The target was the HicB-like antitoxin of toxin-antitoxin system domain-containing protein.

Target sequence: MDKYLFPAIFEPGEVKGYCVTFPDLPGCITEGDTLEEALHMAKDALELHLYGMEEDGDYIPDPTPPEKVKAPEGGFVTIIEAWMPLIRDEMANKAVKKTLTIPKWLNDLAEKKQVNFSHLLQVSLKKHLGINEKTRLKG

Starting binder: MDRREKYITLQRYLRQPEPDPEEAVQDPEFVEAFNFFKNSPMLKKAMKEDPRIKKFVEEVEKLL

Folding the sequences together gives this model.
Amino acid sequence: MDKYLFPAIFEPGEVKGYCVTFPDLPGCITEGDTLEEALHMAKDALELHLYGMEEDGDYIPDPTPPEKVKAPEGGFVTIIEAWMPLIRDEMANKAVKKTLTIPKWLNDLAEKKQVNFSHLLQVSLKKHLGINEKTRLKG
Amino acid sequence: MDRREKYITLQRYLRQPEPDPEEAVQDPEFVEAFNFFKNSPMLKKAMKEDPRIKKFVEEVEKLL
Repeated sequence: MDKYLFPAIFEPGEVKGYCVTFPDLPGCITEGDTLEEALHMAKDALELHLYGMEEDGDYIPDPTPPEKVKAPEGGFVTIIEAWMPLIRDEMANKAVKKTLTIPKWLNDLAEKKQVNFSHLLQVSLKKHLGINEKTRLKG
Repeated sequence: MDRREKYITLQRYLRQPEPDPEEAVQDPEFVEAFNFFKNSPMLKKAMKEDPRIKKFVEEVEKLL
């Protein structure tokens, strides 16, 4: 499922800004020093929380309808959207360390020519797997 | 681990109905994530709202 909509409770922070909680996702909590920052952090926290649940095979509950969520005094409820393909792509592209051995003569020659081992390995793996991503930039 | 990976690791334990502090402190990734977040406003708020999380965090601190 690529998109989730969950109600969030926003409450004024102790000093400034807002604290954000998700009634359907216990422990999914964040804050921001402004409303705009709190909204951004809420989307980020929701996406991270749901990503972790997907990776662990946890059951993701159905969201409570926002009109049934009770905000405490001084707080309010809004809907936060999670767009999962972005975080899944970001996590899939994170670097993973691989410990390898190669013959010394090959290593010494590659180092003398200043080869980027990681880049060359990635190019070679993509070729072997039939993957062509020359036109795509990844962050 | 970066911040996002630390958040995911921390929340894996906090989501459990009865998280085990002794198991958690044996996981190096949890310990790294916990030390990163332990004085954060986020974790302080979680402890205020959820006595289960408060108990877990206090027990982890005793074991570390």

All structures and outcomes here were predicted by computation, and none was tested experimentally.

The first candidate had serine in place of the binder's Gln11, which hydrogen-bonded to the target's Gly27 backbone and lay against His49. Predicted affinity was about the same, and the starting design remained the incumbent. Serine hydrogen-bonded to His49, perhaps offsetting the lost bond.

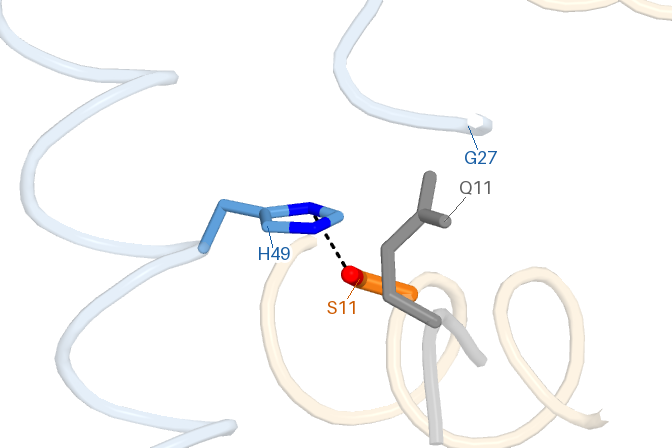
Serine in place of Gln11, with the old side chain gray, the new one orange, and target Gly27 and His49 blue. Dashes in these pictures mark polar contacts in a single prediction; only those that persist from model to model count as bonds in the text.

Next came leucine in place of Ala46, a fourth-helix residue that grazed the target's Ile29. The modelled interaction got much stronger, making this the incumbent. Leucine rested against target Gly27 and Ile29, and the binder shifted, its Arg3 gaining salt bridges to target Glu31 and Asp33. The larger hydrophobic side chain probably covered surface that alanine could not reach.

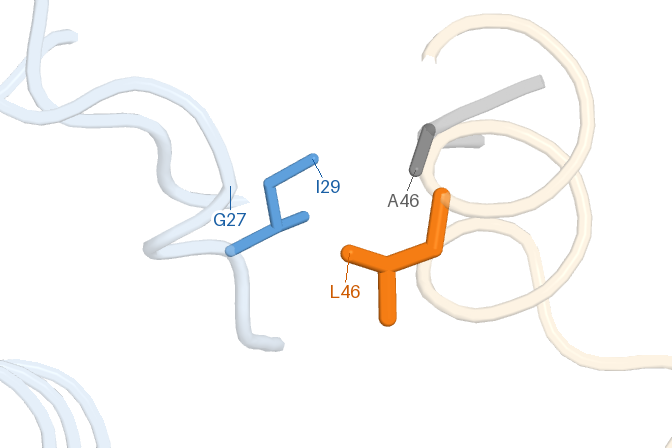
Leucine in place of Ala46, beside target Gly27 and Ile29.

In the first helix, tyrosines went in place of Arg3 and Arg4, and methionine in place of Ile8. On the target, the first arginine had paired with Glu31, Asp33 and Glu37, the second with Asp44 and Glu90, while the isoleucine touched Leu48 and Met91. Predicted affinity was far lower. No reliable pose emerged, plausibly because those acidic residues lost their positive partners.

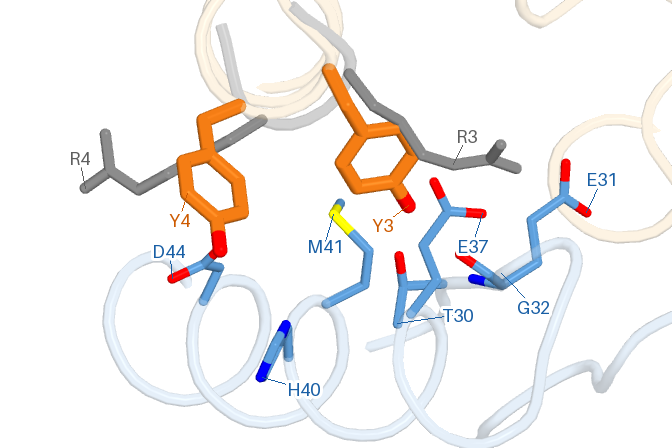
Tyrosines in place of Arg3 and Arg4, overlaid on the earlier pose near target Glu31, Glu37 and Asp44.

Another candidate carried tyrosine in place of Glu29, arginine in place of Phe37 and glutamine in place of Lys45. The glutamate had no steady contact, the phenylalanine brushed target Glu31, and the lysine lay on target Thr21 and Ile29. This combination was computed to be highly unfavorable. The binder could not be placed with confidence, leaving the cause unclear.

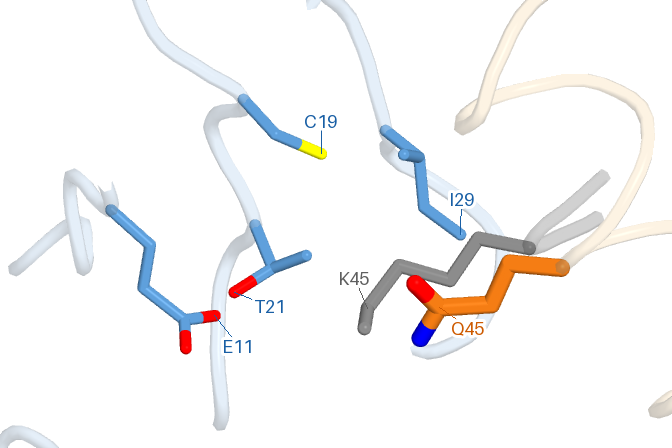
Glutamine in place of Lys45, near target Glu11, Cys19, Thr21 and Ile29.

Glutamine in place of Pro41, which skimmed target Glu31, came with asparagine in place of Asp2 and arginine in place of Lys44, two residues without steady contacts. The modelled interface improved, and all three changes were kept. Gln41 hydrogen-bonded to the target's Glu14 backbone and touched Cys19, while binder Arg44 and Lys45 formed salt bridges with target Glu14 and Glu11, respectively. Engaging this acidic strand and loop probably helped.

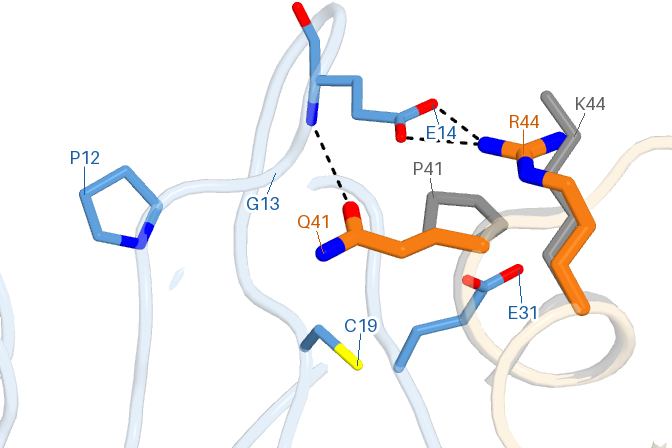
Glutamine in place of Pro41 and arginine in place of Lys44, near target Glu14, Cys19 and Glu31.

Lysines were then put in place of Arg4 and Arg15, alanine in place of Leu46 and histidine in place of Glu49. The arginines had contacted target Asp44, Glu90 and His49, and the other two sat by target Gly27 and Ile29. The modelled interaction became much weaker. Although Lys15 paired with target Asp56 and Asp58, the pose shifted and position 4 lost Asp44. Ala46 no longer reached Gly27 and binder Arg3 left target Glu31, suggesting that leucine's benefit had been undone.

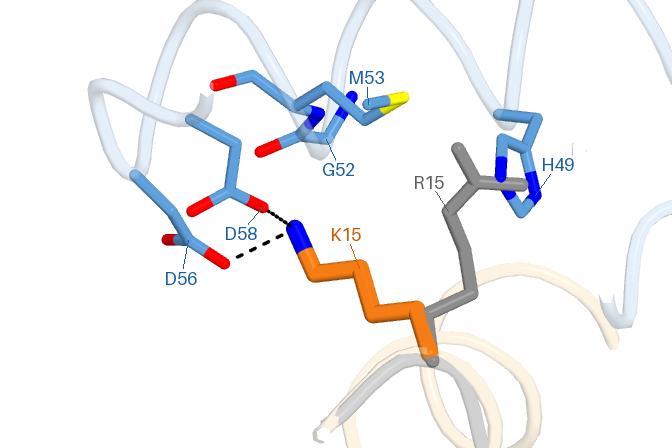
Lysine in place of Arg15, with the old binder overlaid on the new pose, near target His49, Asp56 and Asp58.

The next candidate had leucine in place of Ile8, lysines in place of Arg15 and Leu46, and phenylalanine in place of Met42. Their target contacts had included, respectively, Leu48 (lightly), His49, Gly27 and the Ile29–Glu31 strand. Predicted affinity was lower. Phe42 preserved methionine's contacts and Lys46 hydrogen-bonded to the Gly27 backbone, but Lys15 had no steady partner and binder Lys45 lost target Glu11. Those losses, or a charge beside hydrophobic Ile29, may have been responsible.

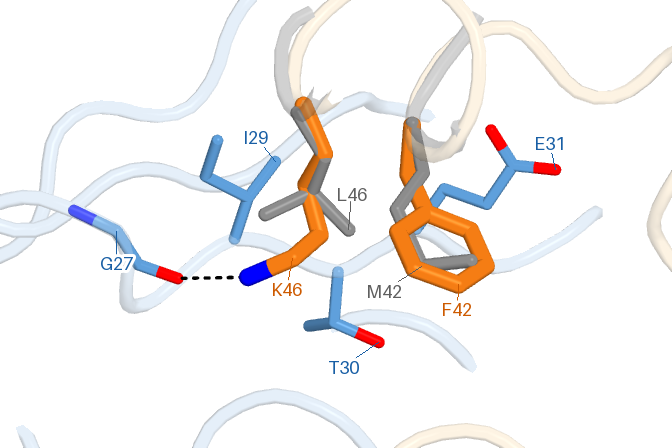
Phenylalanine in place of Met42 and lysine in place of Leu46, near target Gly27, Ile29, Thr30 and Glu31.

Valine in place of Arg3 accompanied phenylalanine in place of Tyr7, asparagine in place of Arg15 and leucine in place of Met42. Tyr7 had hydrogen-bonded to the target's Ile29 backbone amid Thr30, Met41, Ala45 and Leu48; the others' target partners included Glu31 and His49. The modelled interface deteriorated sharply. No dependable pose remained, possibly reflecting the loss of Arg3's charge and Tyr7's hydroxyl.

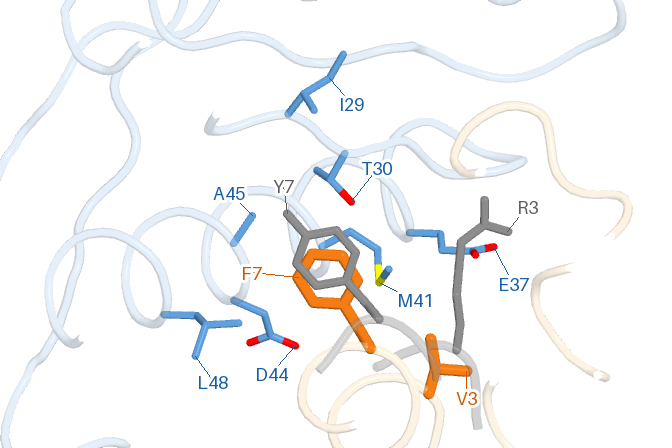
Phenylalanine in place of Tyr7 and valine in place of Arg3, near target Ile29, Glu37 and Met41.

Asparagine went in place of Arg4, leucine in place of Tyr7, and tyrosines in place of Ile8 and Lys45. On the target, these had respectively paired with Asp44 and Glu90, bonded to Ile29, grazed Leu48 and paired with Glu11. The result was computed to be strongly unfavorable. In a shifted pose, Tyr8 reached target Tyr51 and Gly52, but the Ile29 bond and those salt bridges disappeared, probably outweighing the added packing.

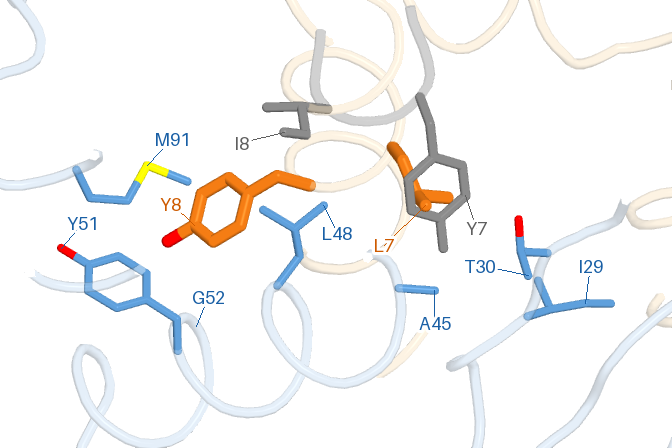
Leucine in place of Tyr7 and tyrosine in place of Ile8, near target Ile29, Leu48 and Tyr51.

One candidate combined asparagine in place of Arg3, histidines in place of Arg4 and Arg15, and methionine in place of Tyr7. The originals had engaged the target's acidic patches, His49 and the Ile29 backbone. Predicted affinity fell steeply. Asn3 and His4 hydrogen-bonded to target Glu37 and Asp44, likely poor substitutes for salt bridges, and Met7 lacked tyrosine's backbone bond.

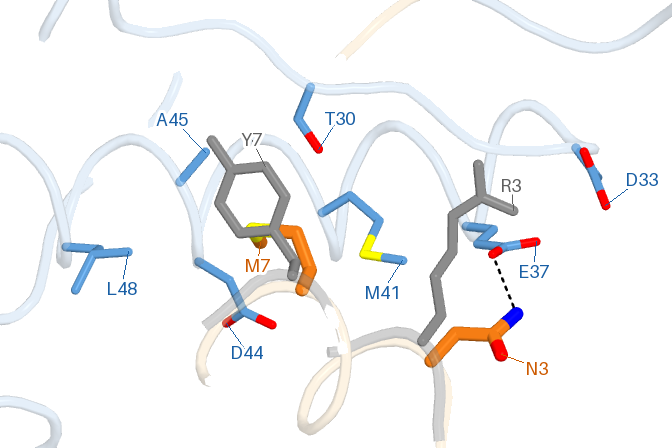
Methionine in place of Tyr7 and asparagine in place of Arg3, near target Glu37, Met41 and Ala45.

Glutamate in place of Arg4, the salt-bridge partner of target Asp44 and Glu90, was tried alone. The modelled interaction got far weaker. Both bridges vanished and Glu4 sat against Asp44, so repulsion had probably replaced attraction.

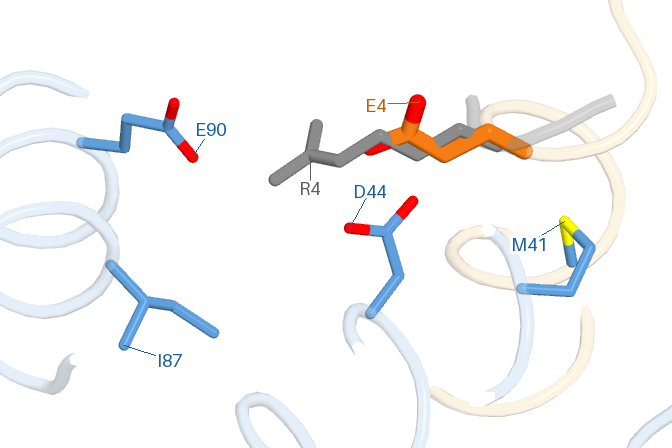
Glutamate in place of Arg4, near target Asp44 and Glu90.

Methionines in place of Gln11 and Arg12 came with alanine in place of Met47 and glutamine in place of Glu49. Gln11 had touched target Leu48, Arg12 lay near target Lys94, Met47 had no steady contact, and Glu49 brushed target Gly27 and Ile29. Predicted affinity was higher, and this candidate became the incumbent. Met11 rested on Leu48, while binder Gln49 and Arg15 hydrogen-bonded to the target backbone at Gly27 and Gly52. Relief of repulsion near Lys94 may also have contributed, though no change was isolated.

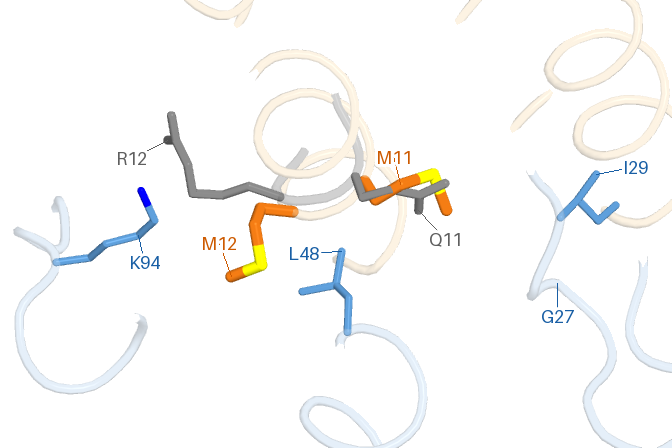
Methionines in place of Gln11 and Arg12, near target Leu48 and Lys94.

Proline was put in place of Arg4, lysine in place of Arg15 and serine in place of Lys45. Between them, the originals formed salt bridges with target Asp44, Glu90, Asp56 and Glu11. The modelled interface deteriorated greatly. Pro4 touched target Met41, but all those bridges were gone, a likely cause; proline may also have disturbed the helix.

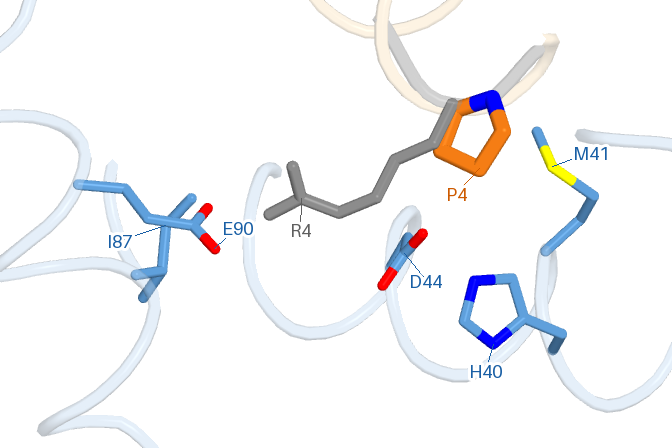
Proline in place of Arg4, near target Met41, Asp44 and Glu90.

The fourth helix then received proline in place of Gln41, methionine in place of Leu46, isoleucine in place of Ala47 and glutamate in place of Lys48. Only the first two had steady target contacts, with Glu14 and Cys19 and with Gly27 and Ile29. The changes were computed to be unfavorable. Pro41 merely skimmed target Glu31 and Met46 retained only Ile29, so reduced contact was a plausible explanation.

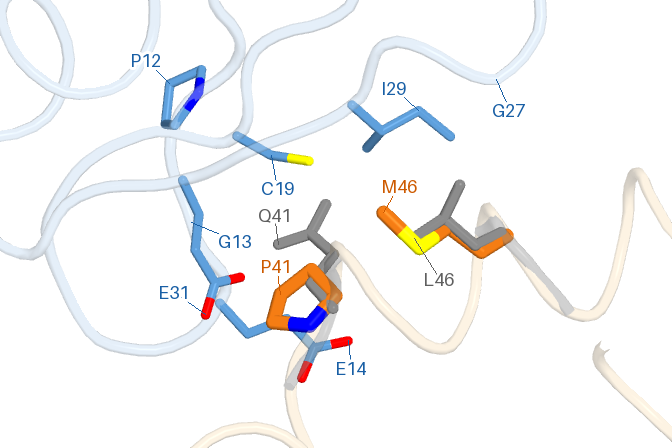
Proline in place of Gln41 and methionine in place of Leu46, near target Glu14, Cys19, Gly27 and Ile29.

Another candidate had glutamine in place of Arg4, isoleucine in place of Arg15, glutamate in place of Asp27 and methionine in place of Lys45. The basic residues had paired with target Asp44, Glu90, Asp56 and Glu11, and the loop aspartate with target Lys97. Predicted affinity was much lower. Gln4 hydrogen-bonded to Asp44 and Met45 kept lysine's packing, but only Glu27 preserved a salt bridge, again suggesting that the positive charges mattered.

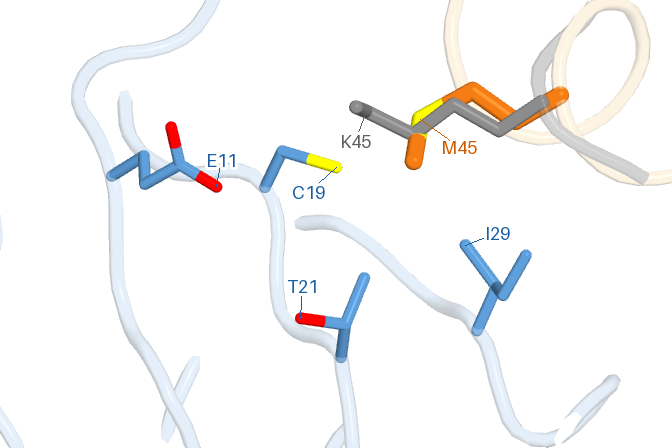
Methionine in place of Lys45, near target Glu11, Cys19 and Ile29.

A single change put valine in place of Tyr7, which bonded to the target's Ile29 backbone and lay against Thr30, Met41, Ala45 and Leu48. The modelled interaction weakened greatly. Valine reached only Met41, apparently too short to span the site and lacking a hydroxyl for the bond.

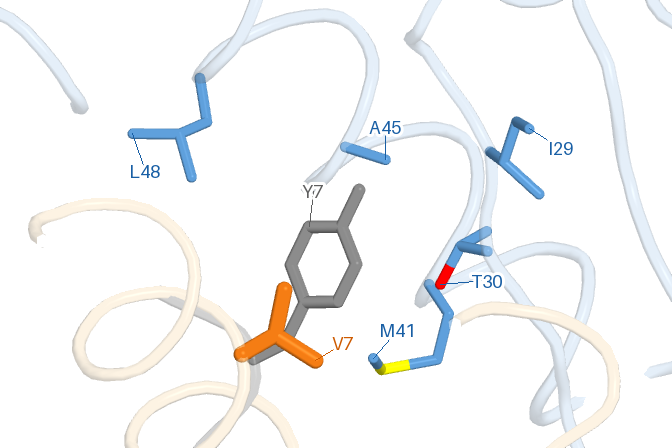
Valine in place of Tyr7, near target Ile29, Thr30, Met41, Ala45 and Leu48.

Glycine in place of Tyr7 was combined with leucine in place of Arg15 and glutamate in place of Gln41. The originals had hydrogen-bonded to the target backbone at Ile29, Gly52 and Glu14. This was computed to be very unfavorable. No trustworthy pose was found; losing the tyrosine could have sufficed, and Glu41 may have been repelled by Glu14.

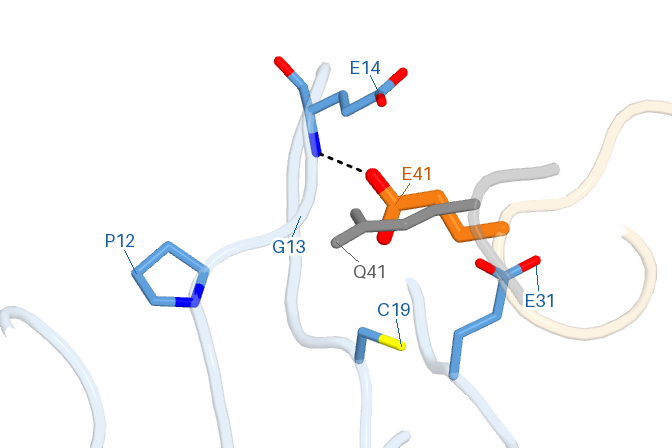
Glutamate in place of Gln41, near target Glu14, Cys19 and Glu31.

Leucine went in place of Ile8, phenylalanine in place of Gln41 and tryptophan in place of Leu46. Their respective target partners had been Leu48 and Met91, Glu14 and Cys19, and Gly27 and Ile29. Predicted affinity dropped. Trp46 kept the same neighbors, but Leu8 lost Met91, Phe41 packed without the Glu14 backbone bond, and binder Arg15 left target Gly52 and Asp56 for Leu48 and His49. The added bulk apparently did not repay these losses.

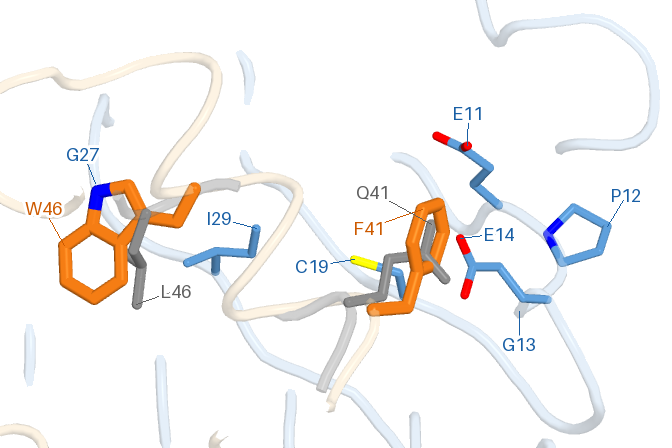
Phenylalanine in place of Gln41 and tryptophan in place of Leu46, near target Glu14, Cys19, Gly27 and Ile29.

The best design overall carried Asn2, Met11, Met12, Gln41, Arg44, Leu46, Ala47 and Gln49. Its interface was modelled with confidence, and its predicted affinity was far higher than the starting binder's.

Final binder: MNRREKYITLMMYLRQPEPDPEEAVQDPEFVEAFNFFKNSQMLRKLAKQDPRIKKFVEEVEKLL

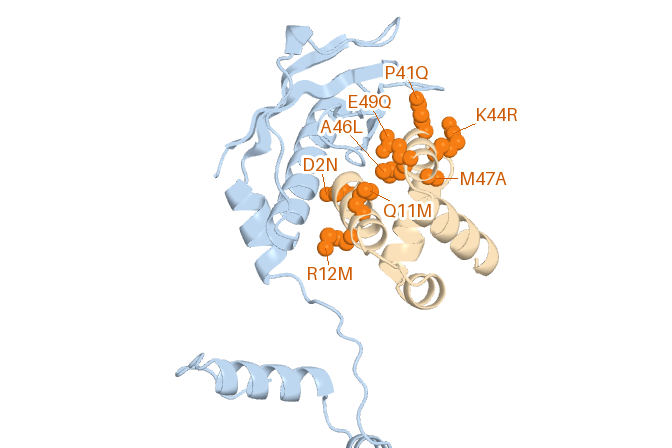
The final complex, with the target pale blue, the binder pale orange and side chains that differ from the start as orange spheres.

For this target, the predictions favored positive charges around a hydrophobic center, presented by the binder's first and fourth helices. Single changes gave the clearest support to arginine at position 4 facing target Asp44 and Glu90, tyrosine at 7 both packing and bonding to the target's Ile29 backbone, and leucine at 46 covering target Gly27 and Ile29.

Combined changes suggested, less firmly, basic side chains at binder positions 3, 15, 44 and 45 opposite target acids, and glutamines at 41 and 49 to bond with the target backbone. Hydrophobic residues at 8, 11 and 42 completed the packing around target Leu48 and Ile29. The predictions disfavored an acid at position 4, a small side chain at 7, and trading salt bridges or backbone hydrogen bonds for bulk.